The site on this probable Fe(2+)-trafficking protein from Betaproteobacteria posed a mixed chemical problem: a largely nonpolar, proline-rich loop lay between helices bearing polar and charged side chains. The binder was an antibody Fv. All structures and binding effects described here were computed, and none was measured.

Target: MGKMINCIKLGVESEGLDFPPVPGELGQKILDNVSKEAWQAWLKQQTMIINENRLNLSEEAARKYLRQQMEYYFFAGK

Starting Fv: VH: EVQLVESGGGLVQPGGSLRLSCAASEFTFSSYDMSWVRQAPGKGLEWVSVIGKRDWTYYADSVKGRFTISRDSSKNTLYLQMNSLRAEDTAVYYCARGGTDGNLDYWGQGTLVTVSS VL: DIQMTQPPSPLFASVGDRVTITCRASQSVDDYLAWYQQKPGKAPKLLIYKASTLQSGVPSRFSGSGSETEFTLTISSLQPDDFATYYCQQGFTLPATFGQGTKVEIK

The predicted pose of the binder on its target:
Amino acid sequence: MGKMINCIKLGVESEGLDFPPVPGELGQKILDNVSKEAWQAWLKQQTMIINENRLNLSEEAARKYLRQQMEYYFFAGK
Amino acid sequence: EVQLVESGGGLVQPGGSLRLSCAASEFTFSSYDMSWVRQAPGKGLEWVSVIGKRDWTYYADSVKGRFTISRDSSKNTLYLQMNSLRAEDTAVYYCARGGTDGNLDYWGQGTLVTVSS
Amino acid sequence: DIQMTQPPSPLFASVGDRVTITCRASQSVDDYLAWYQQKPGKAPKLLIYKASTLQSGVPSRFSGSGSETEFTLTISSLQPDDFATYYCQQGFTLPATFGQGTKVEIK
């Protein structure tokens, strides 16, 4: 059960995640600033990005690209 | 150097409770995730629970609802409250400090919990 | 949960051998893979994290490689101190999970 946070993507107070969804400092930043709803929306967006760009996740470049896209999705222009 | 010392293990009957402690030194306790990992005699390692820097928690399904991880940062001490103990909880319990990438970079010596009639 | 699988134990080797231990994840863990060494009666000791980064104080004969689902720990020239059990562990998603261990024994 996540605490209420100000979701940077939705622009409103909303229920946050219960734990960091990825390791490290980025995971903590997401825990502090991204709601469950926004995270779920990102997961759908991630699937579309992988398919549209035909990403091979065994390649480091593809994983870095996805990380960059996630950071852009949540934090760009904010 | 980082030191972690577990205590509180012992013999307990099924259905009983124990509270494990882990005394930490040589690092800022509140800056790290802290985990409990257990090892049944002759078996491999099983991750049990974690408490994060911001006090979020997560539990393995096998212990959820029965065990509670907590910490007191003013005392540099990690706790594991174990209730409704079962024979399958018999293990050496280690406390471990979370590293940068989901790893466990320092471990205590362990404390043995035996759950038996 | 992500299941981590190591090949059957024990692995028999002699001092001086190149030893490789494999670890397979049931789904991608990116490179969030750690290796631990454990000797009887002792706590595990971190050797490698982030698949290939050597922990401070660990001898350079240890190395790690791999990503996604397939990982390898290599000991370039086995020393007497290296007879132990080795565990892999993923830290990509909660709950963290370990392989069952690979015991390296004297041939």

Antibody residues are marked HC (heavy chain) or LC (light chain) and numbered sequentially along each chain; unmarked residues belong to the target. The starting Fv served as the initial lead.

## Mutant 1

HC R54H/W56H replaced an arginine that touched Gln28 and formed a salt bridge with Asp32, and a tryptophan that lay against Phe19, Pro20 and Leu31. The modelled interaction got much weaker, and no reliable pose emerged. Lost tryptophan packing was a plausible cause, though not isolated.

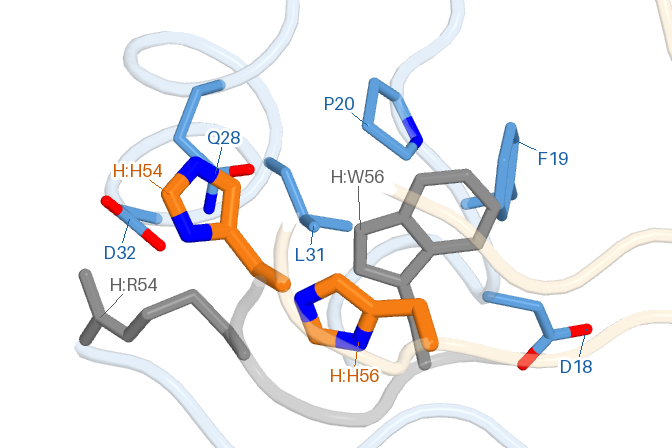
HC R54H/W56H near Phe19, Pro20 and Asp32, with old side chains gray, new ones orange and target residues blue. Only one of the repeated predictions is pictured each time, with dashes for its possible hydrogen bonds; the text counts only contacts that most of the models share.

## Mutant 2

HC W56F and LC Y32F altered the rings resting on Phe19 and Pro23, respectively. By the model, binding became far less likely. The new contacts were uncertain, but simply keeping both positions aromatic appeared insufficient.

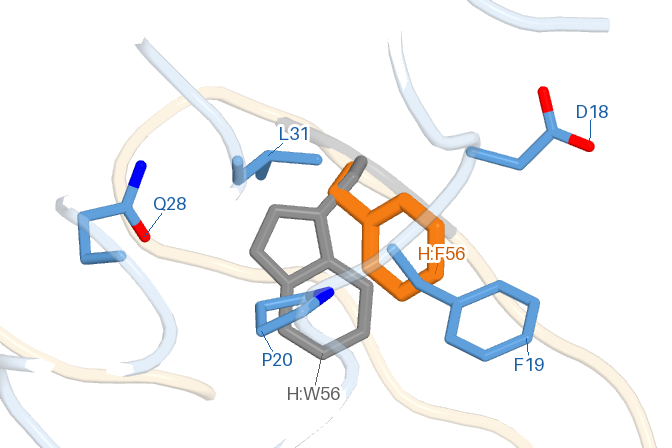
HC W56F, overlaid on the earlier pose, beside Phe19, Pro20 and Leu31.

## Mutant 3

HC W56D alone exchanged the ring covering Phe19, Pro20 and Leu31 for a carboxylate. The predicted interaction weakened sharply, with no dependable pose. A short, charged side chain probably could not cover this nonpolar patch.

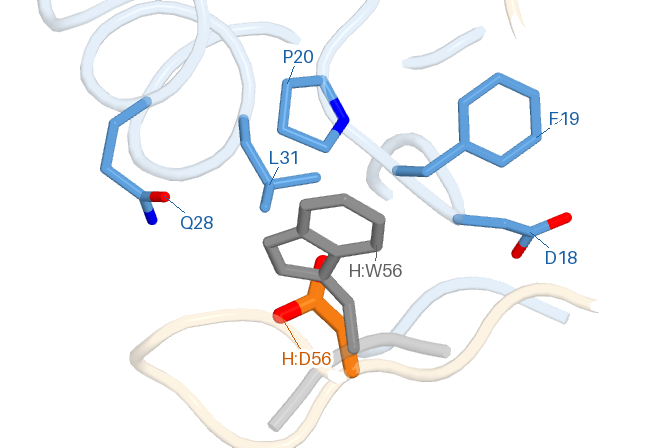
HC W56D, overlaid on the earlier pose, beside Phe19, Pro20 and Leu31.

## Mutant 4

HC R54Y and LC D30E changed the salt-bridge partners of Asp32 and Arg63. This mutant was less likely to bind, by the model, and could not be placed reliably. Either tyrosine's bulk or glutamate's extra length may have fitted poorly.

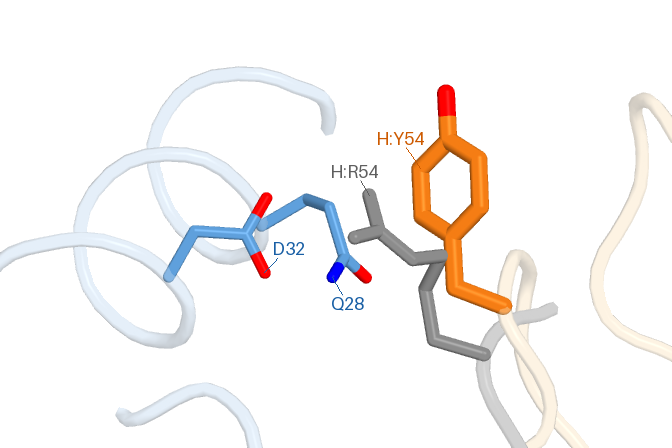
HC R54Y with Gln28 and Asp32.

## Mutant 5

HC Y58P put proline where tyrosine had leaned on Phe19. A much weaker modelled interaction followed, its geometry unresolved. Proline removed the aromatic face and may also have distorted the backbone.

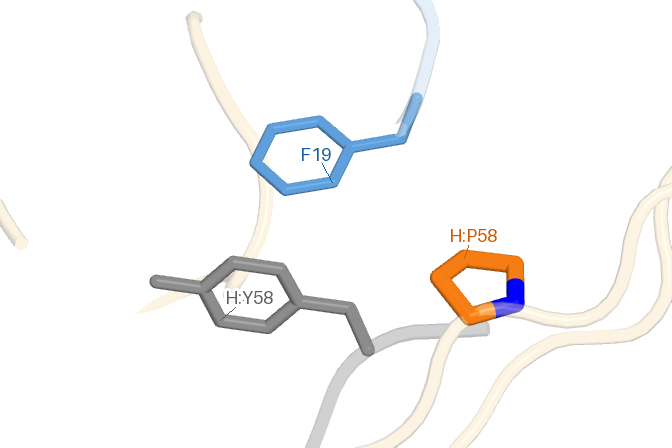
HC Y58P beside Phe19.

## Mutant 6

HC R54E reversed a charge lying near both Asp32 and Lys3, while LC F92M replaced a ring that grazed Pro23. Predicted binding was essentially unchanged. HC Glu54 paired with Lys3 but sat near Asp32, apparently trading one attraction and repulsion for another. LC Met92 still only brushed Pro23, and neither mutation was kept.

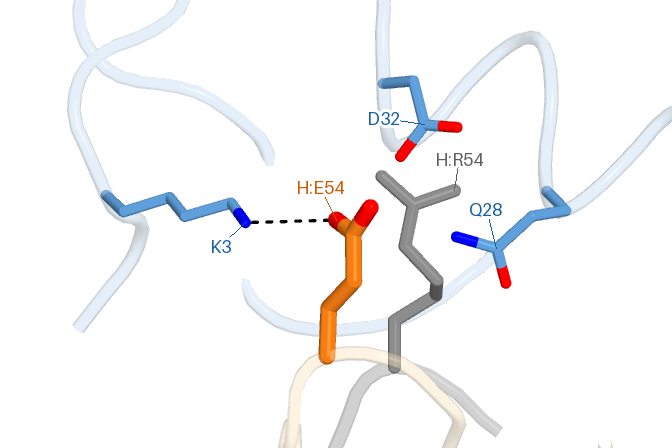
HC R54E with Lys3, Gln28 and Asp32.

## Mutant 7

HC Y58F removed the hydroxyl from a ring touching Phe19, and LC G91E added a side chain where glycine had scarcely reached Pro23. The modelled interaction got weaker, with no trustworthy pose. Crowding by glutamate or loss of the hydroxyl could have been responsible.

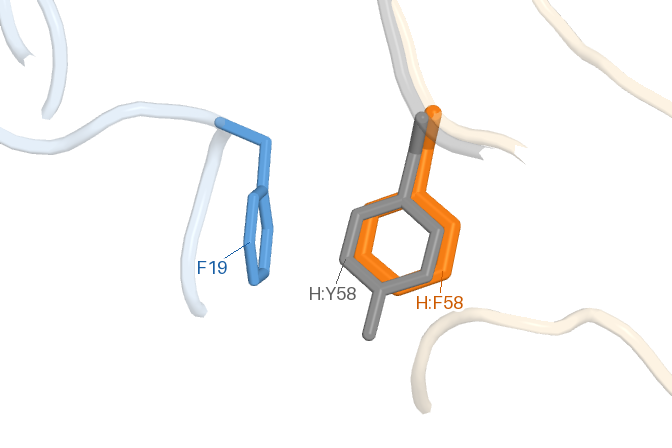
HC Y58F beside Phe19.

## Mutant 8

LC Y32N replaced the ring lying on Pro23 with a small amide. The model made binding less likely and left the pose unsettled. Aromatic faces pack well against proline, and asparagine probably offered no substitute.

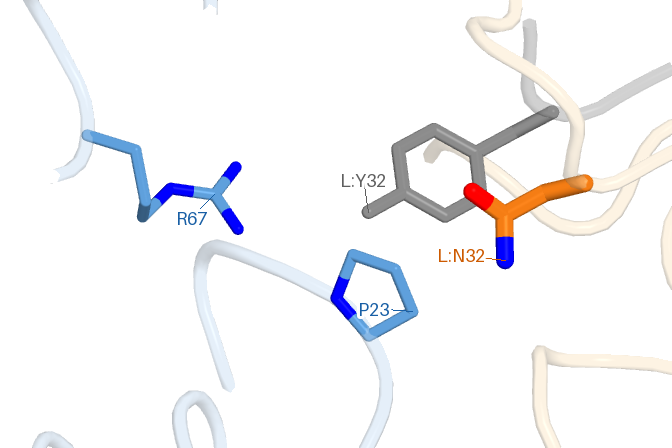
LC Y32N with Pro23 and Arg67.

## Mutant 9

LC L94D turned a leucine contacting Phe19 into aspartate. Predicted binding became far less likely. No clear arrangement emerged, but burying a charge against phenylalanine was presumably costly.

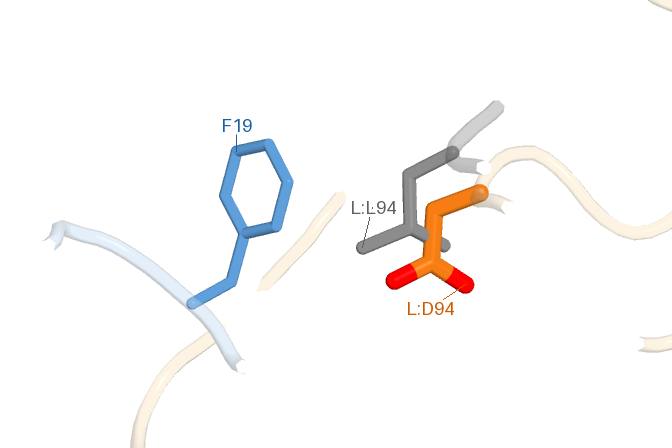
LC L94D beside Phe19.

## Mutant 10

LC Y32W/S52D enlarged the ring on Pro23 and changed a serine with no lasting target contact. The modelled interaction held about level, so the starting Fv remained the current lead. LC Trp32 reached Gly24 as well as Pro23, while LC Asp52 stayed unengaged. Packing lost at Leu57, Ser58 and Arg63, and LC Glu68 nearing Glu60, may have offset the added coverage.

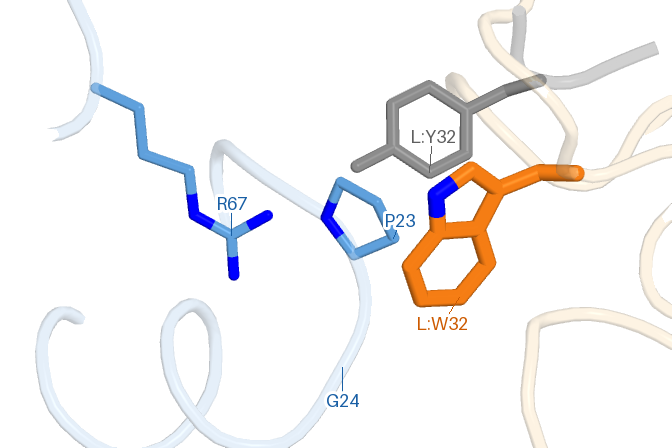
LC Y32W with Pro23, Gly24 and Arg67.

## Mutant 11

HC R54H/T100I changed the arginine near Lys3, Gln28 and Asp32, and a threonine that skimmed Gly24. The modelled interaction got stronger, making this the current lead. HC His54 hydrogen-bonded to Asp32, HC Ile100 and LC Phe92 packed against Pro23, and HC Trp56 gained a hydrogen bond to Gln28. Better loop coverage, relief of the Lys3 repulsion, or both probably helped, although the same changes around Leu57 to Arg63 appeared as in mutant 10.

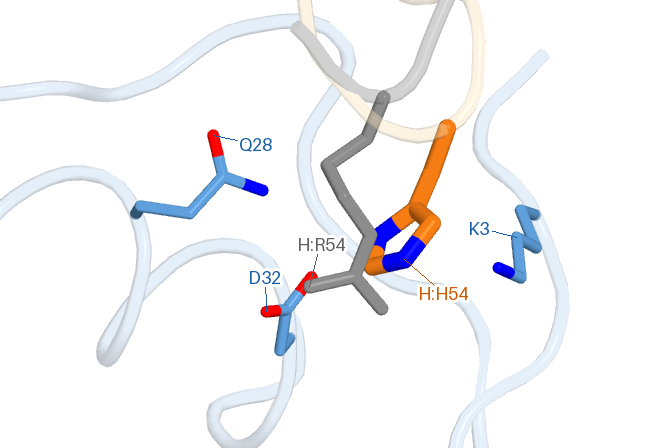
HC R54H with Lys3, Gln28 and Asp32.

## Mutant 12

HC Y58R and LC Y32N replaced the tyrosines on Phe19 and Pro23. Against the current lead, binding was far less likely by the model, and no firm pose was found. Stripping aromatic contacts from both parts of the loop probably compounded the cost.

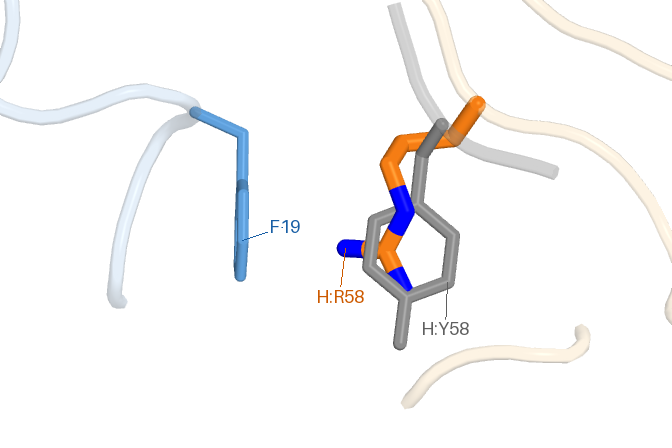
HC Y58R beside Phe19.

## Mutant 13

LC S28H changed a serine that hydrogen-bonded to Arg63. This mutant was more likely to bind, by the model, and became the current lead. Histidine kept the hydrogen bond and also lay against the arginine, which suggested that the extra contact surface helped.

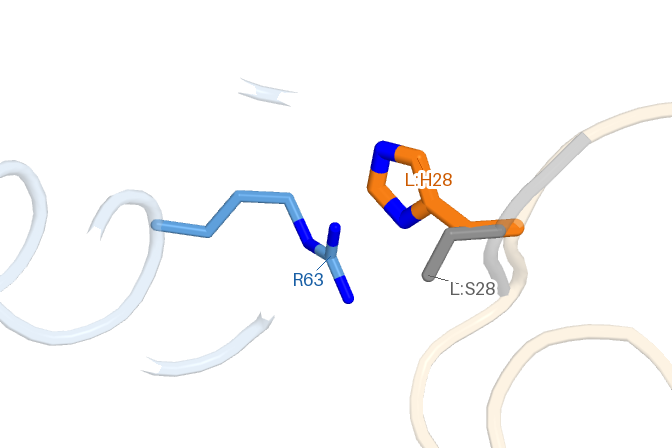
LC S28H beside Arg63.

## Mutant 14

HC G102R replaced a glycine lacking steady target contact, and LC Y32W enlarged the ring on Pro23. The predicted interaction strengthened, and both mutations were carried forward. HC Arg102 rested on Pro23, LC Trp32 covered Pro23 and Gly24, and HC Ile100 reached Gly24 and Glu25. Broader packing apparently outweighed hydrogen bonds lost to Asp32, Gln28 and the Gly24 backbone, though neither mutation could be credited alone.

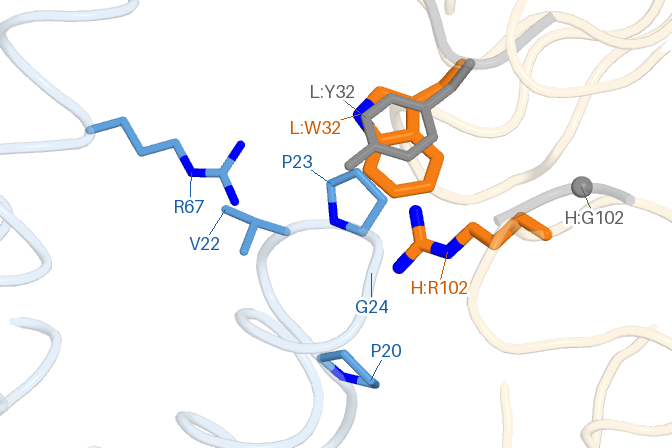
HC G102R and LC Y32W with Pro20, Val22, Pro23 and Gly24.

## Mutant 15

HC K53S/R102A shortened the side chains lying against Gln28 and Pro23. Binding became less likely in the model. HC Ser53 hardly reached Gln28, HC Ala102 had no stable contact, and HC Ile100 lost its packing against Gly24 and Glu25. Reduced packing probably outweighed a regained hydrogen bond from HC Asp101 to Gly24.

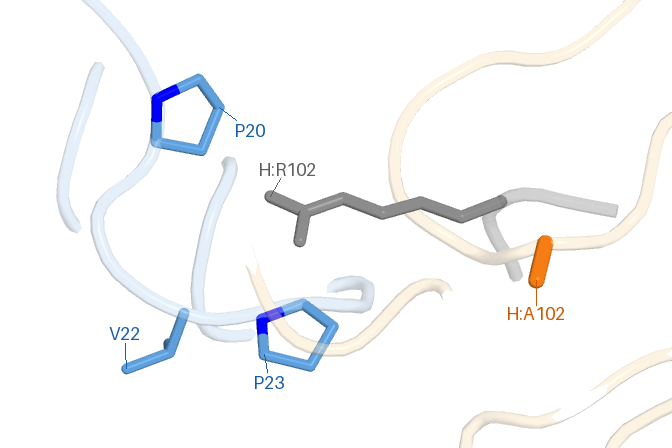
HC R102A with Pro20, Val22 and Pro23.

## Mutant 16

HC N103Y changed an asparagine with no persistent target contact, while LC W32Y reverted the ring spanning Pro23 and Gly24. The result was a weaker modelled interaction. HC Tyr103 found no partner and LC Tyr32 covered only Pro23, although HC Arg102 gained a hydrogen bond to the Pro20 backbone. Losing Gly24 coverage may have mattered here, but the same ring swap, made in reverse, brought no net gain in mutant 10.

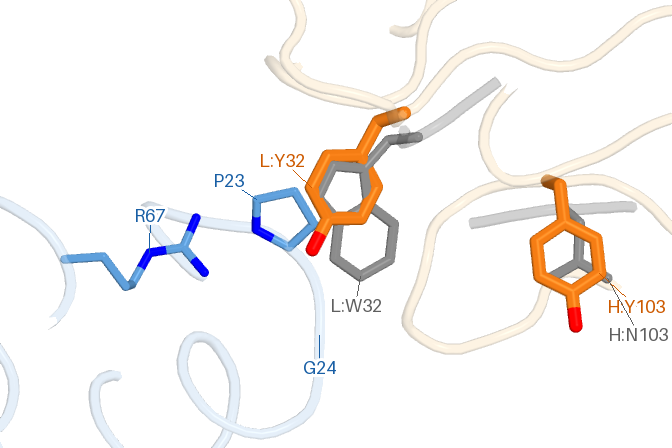
HC N103Y and LC W32Y with Pro23, Gly24 and Arg67.

## Mutant 17

HC G99N added a side chain at a CDR-H3 glycine that made no consistent target contact. The computed interaction got weaker. HC Asn99 also stayed unengaged, while HC Arg102 gained hydrogen bonds to the Pro20 and Val22 backbones. These contacts did not explain the decline; the antibody loop may have needed glycine's flexibility.

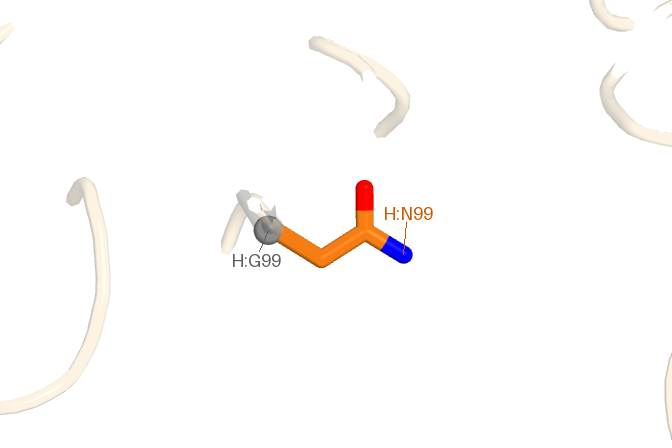
HC G99N, with no target residue close enough to draw.

## Mutant 18

HC K53N replaced the lysine resting against Gln28. By the model, this mutant was far less likely to bind. HC Asn53 only grazed Gln28, and HC Arg102 gained a hydrogen bond to the Pro20 backbone. Lysine's reach or charge probably mattered, though the contacts did not explain why the loss exceeded that of mutant 15.

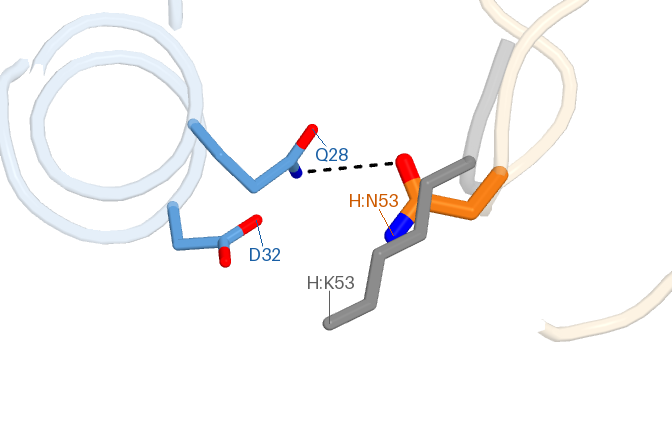
HC K53N with Gln28 and Asp32.

## What the predictions favored

Mutant 14 was the best design, carrying HC R54H/T100I/G102R and LC S28H/Y32W. By the model it was far more likely to bind than the starting Fv, although confidence in its interface was only moderate.

Final Fv: VH: EVQLVESGGGLVQPGGSLRLSCAASEFTFSSYDMSWVRQAPGKGLEWVSVIGKHDWTYYADSVKGRFTISRDSSKNTLYLQMNSLRAEDTAVYYCARGGIDRNLDYWGQGTLVTVSS VL: DIQMTQPPSPLFASVGDRVTITCRASQHVDDWLAWYQQKPGKAPKLLIYKASTLQSGVPSRFSGSGSETEFTLTISSLQPDDFATYYCQQGFTLPATFGQGTKVEIK

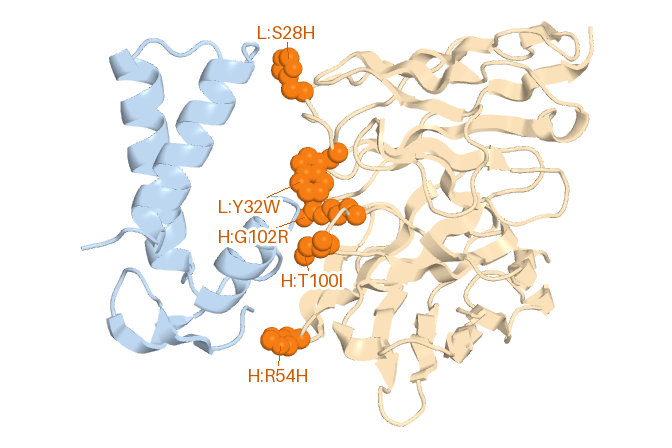
The final complex, with the target pale blue, the binder pale orange and mutated side chains as orange spheres.

The predictions favored broad packing over the target loop. Phe19 was best served by the large ring of HC Trp56, the aromatic HC Tyr58 and the nonpolar LC Leu94. Pro23 through Glu25 favored coverage by the rings of LC Trp32 and LC Phe92, the branched HC Ile100 and the long HC Arg102.

At the edges, the preferred arrangement placed HC Lys53 against Gln28 and LC His28 against Arg63, which also formed salt bridges with LC Asp30 and LC Glu68. A salt bridge from HC position 54 to Asp32 appeared dispensable. The predictions argued against charges or proline beside Phe19, a small polar residue at LC position 32, shortening HC Lys53, and replacing HC Gly99 with asparagine.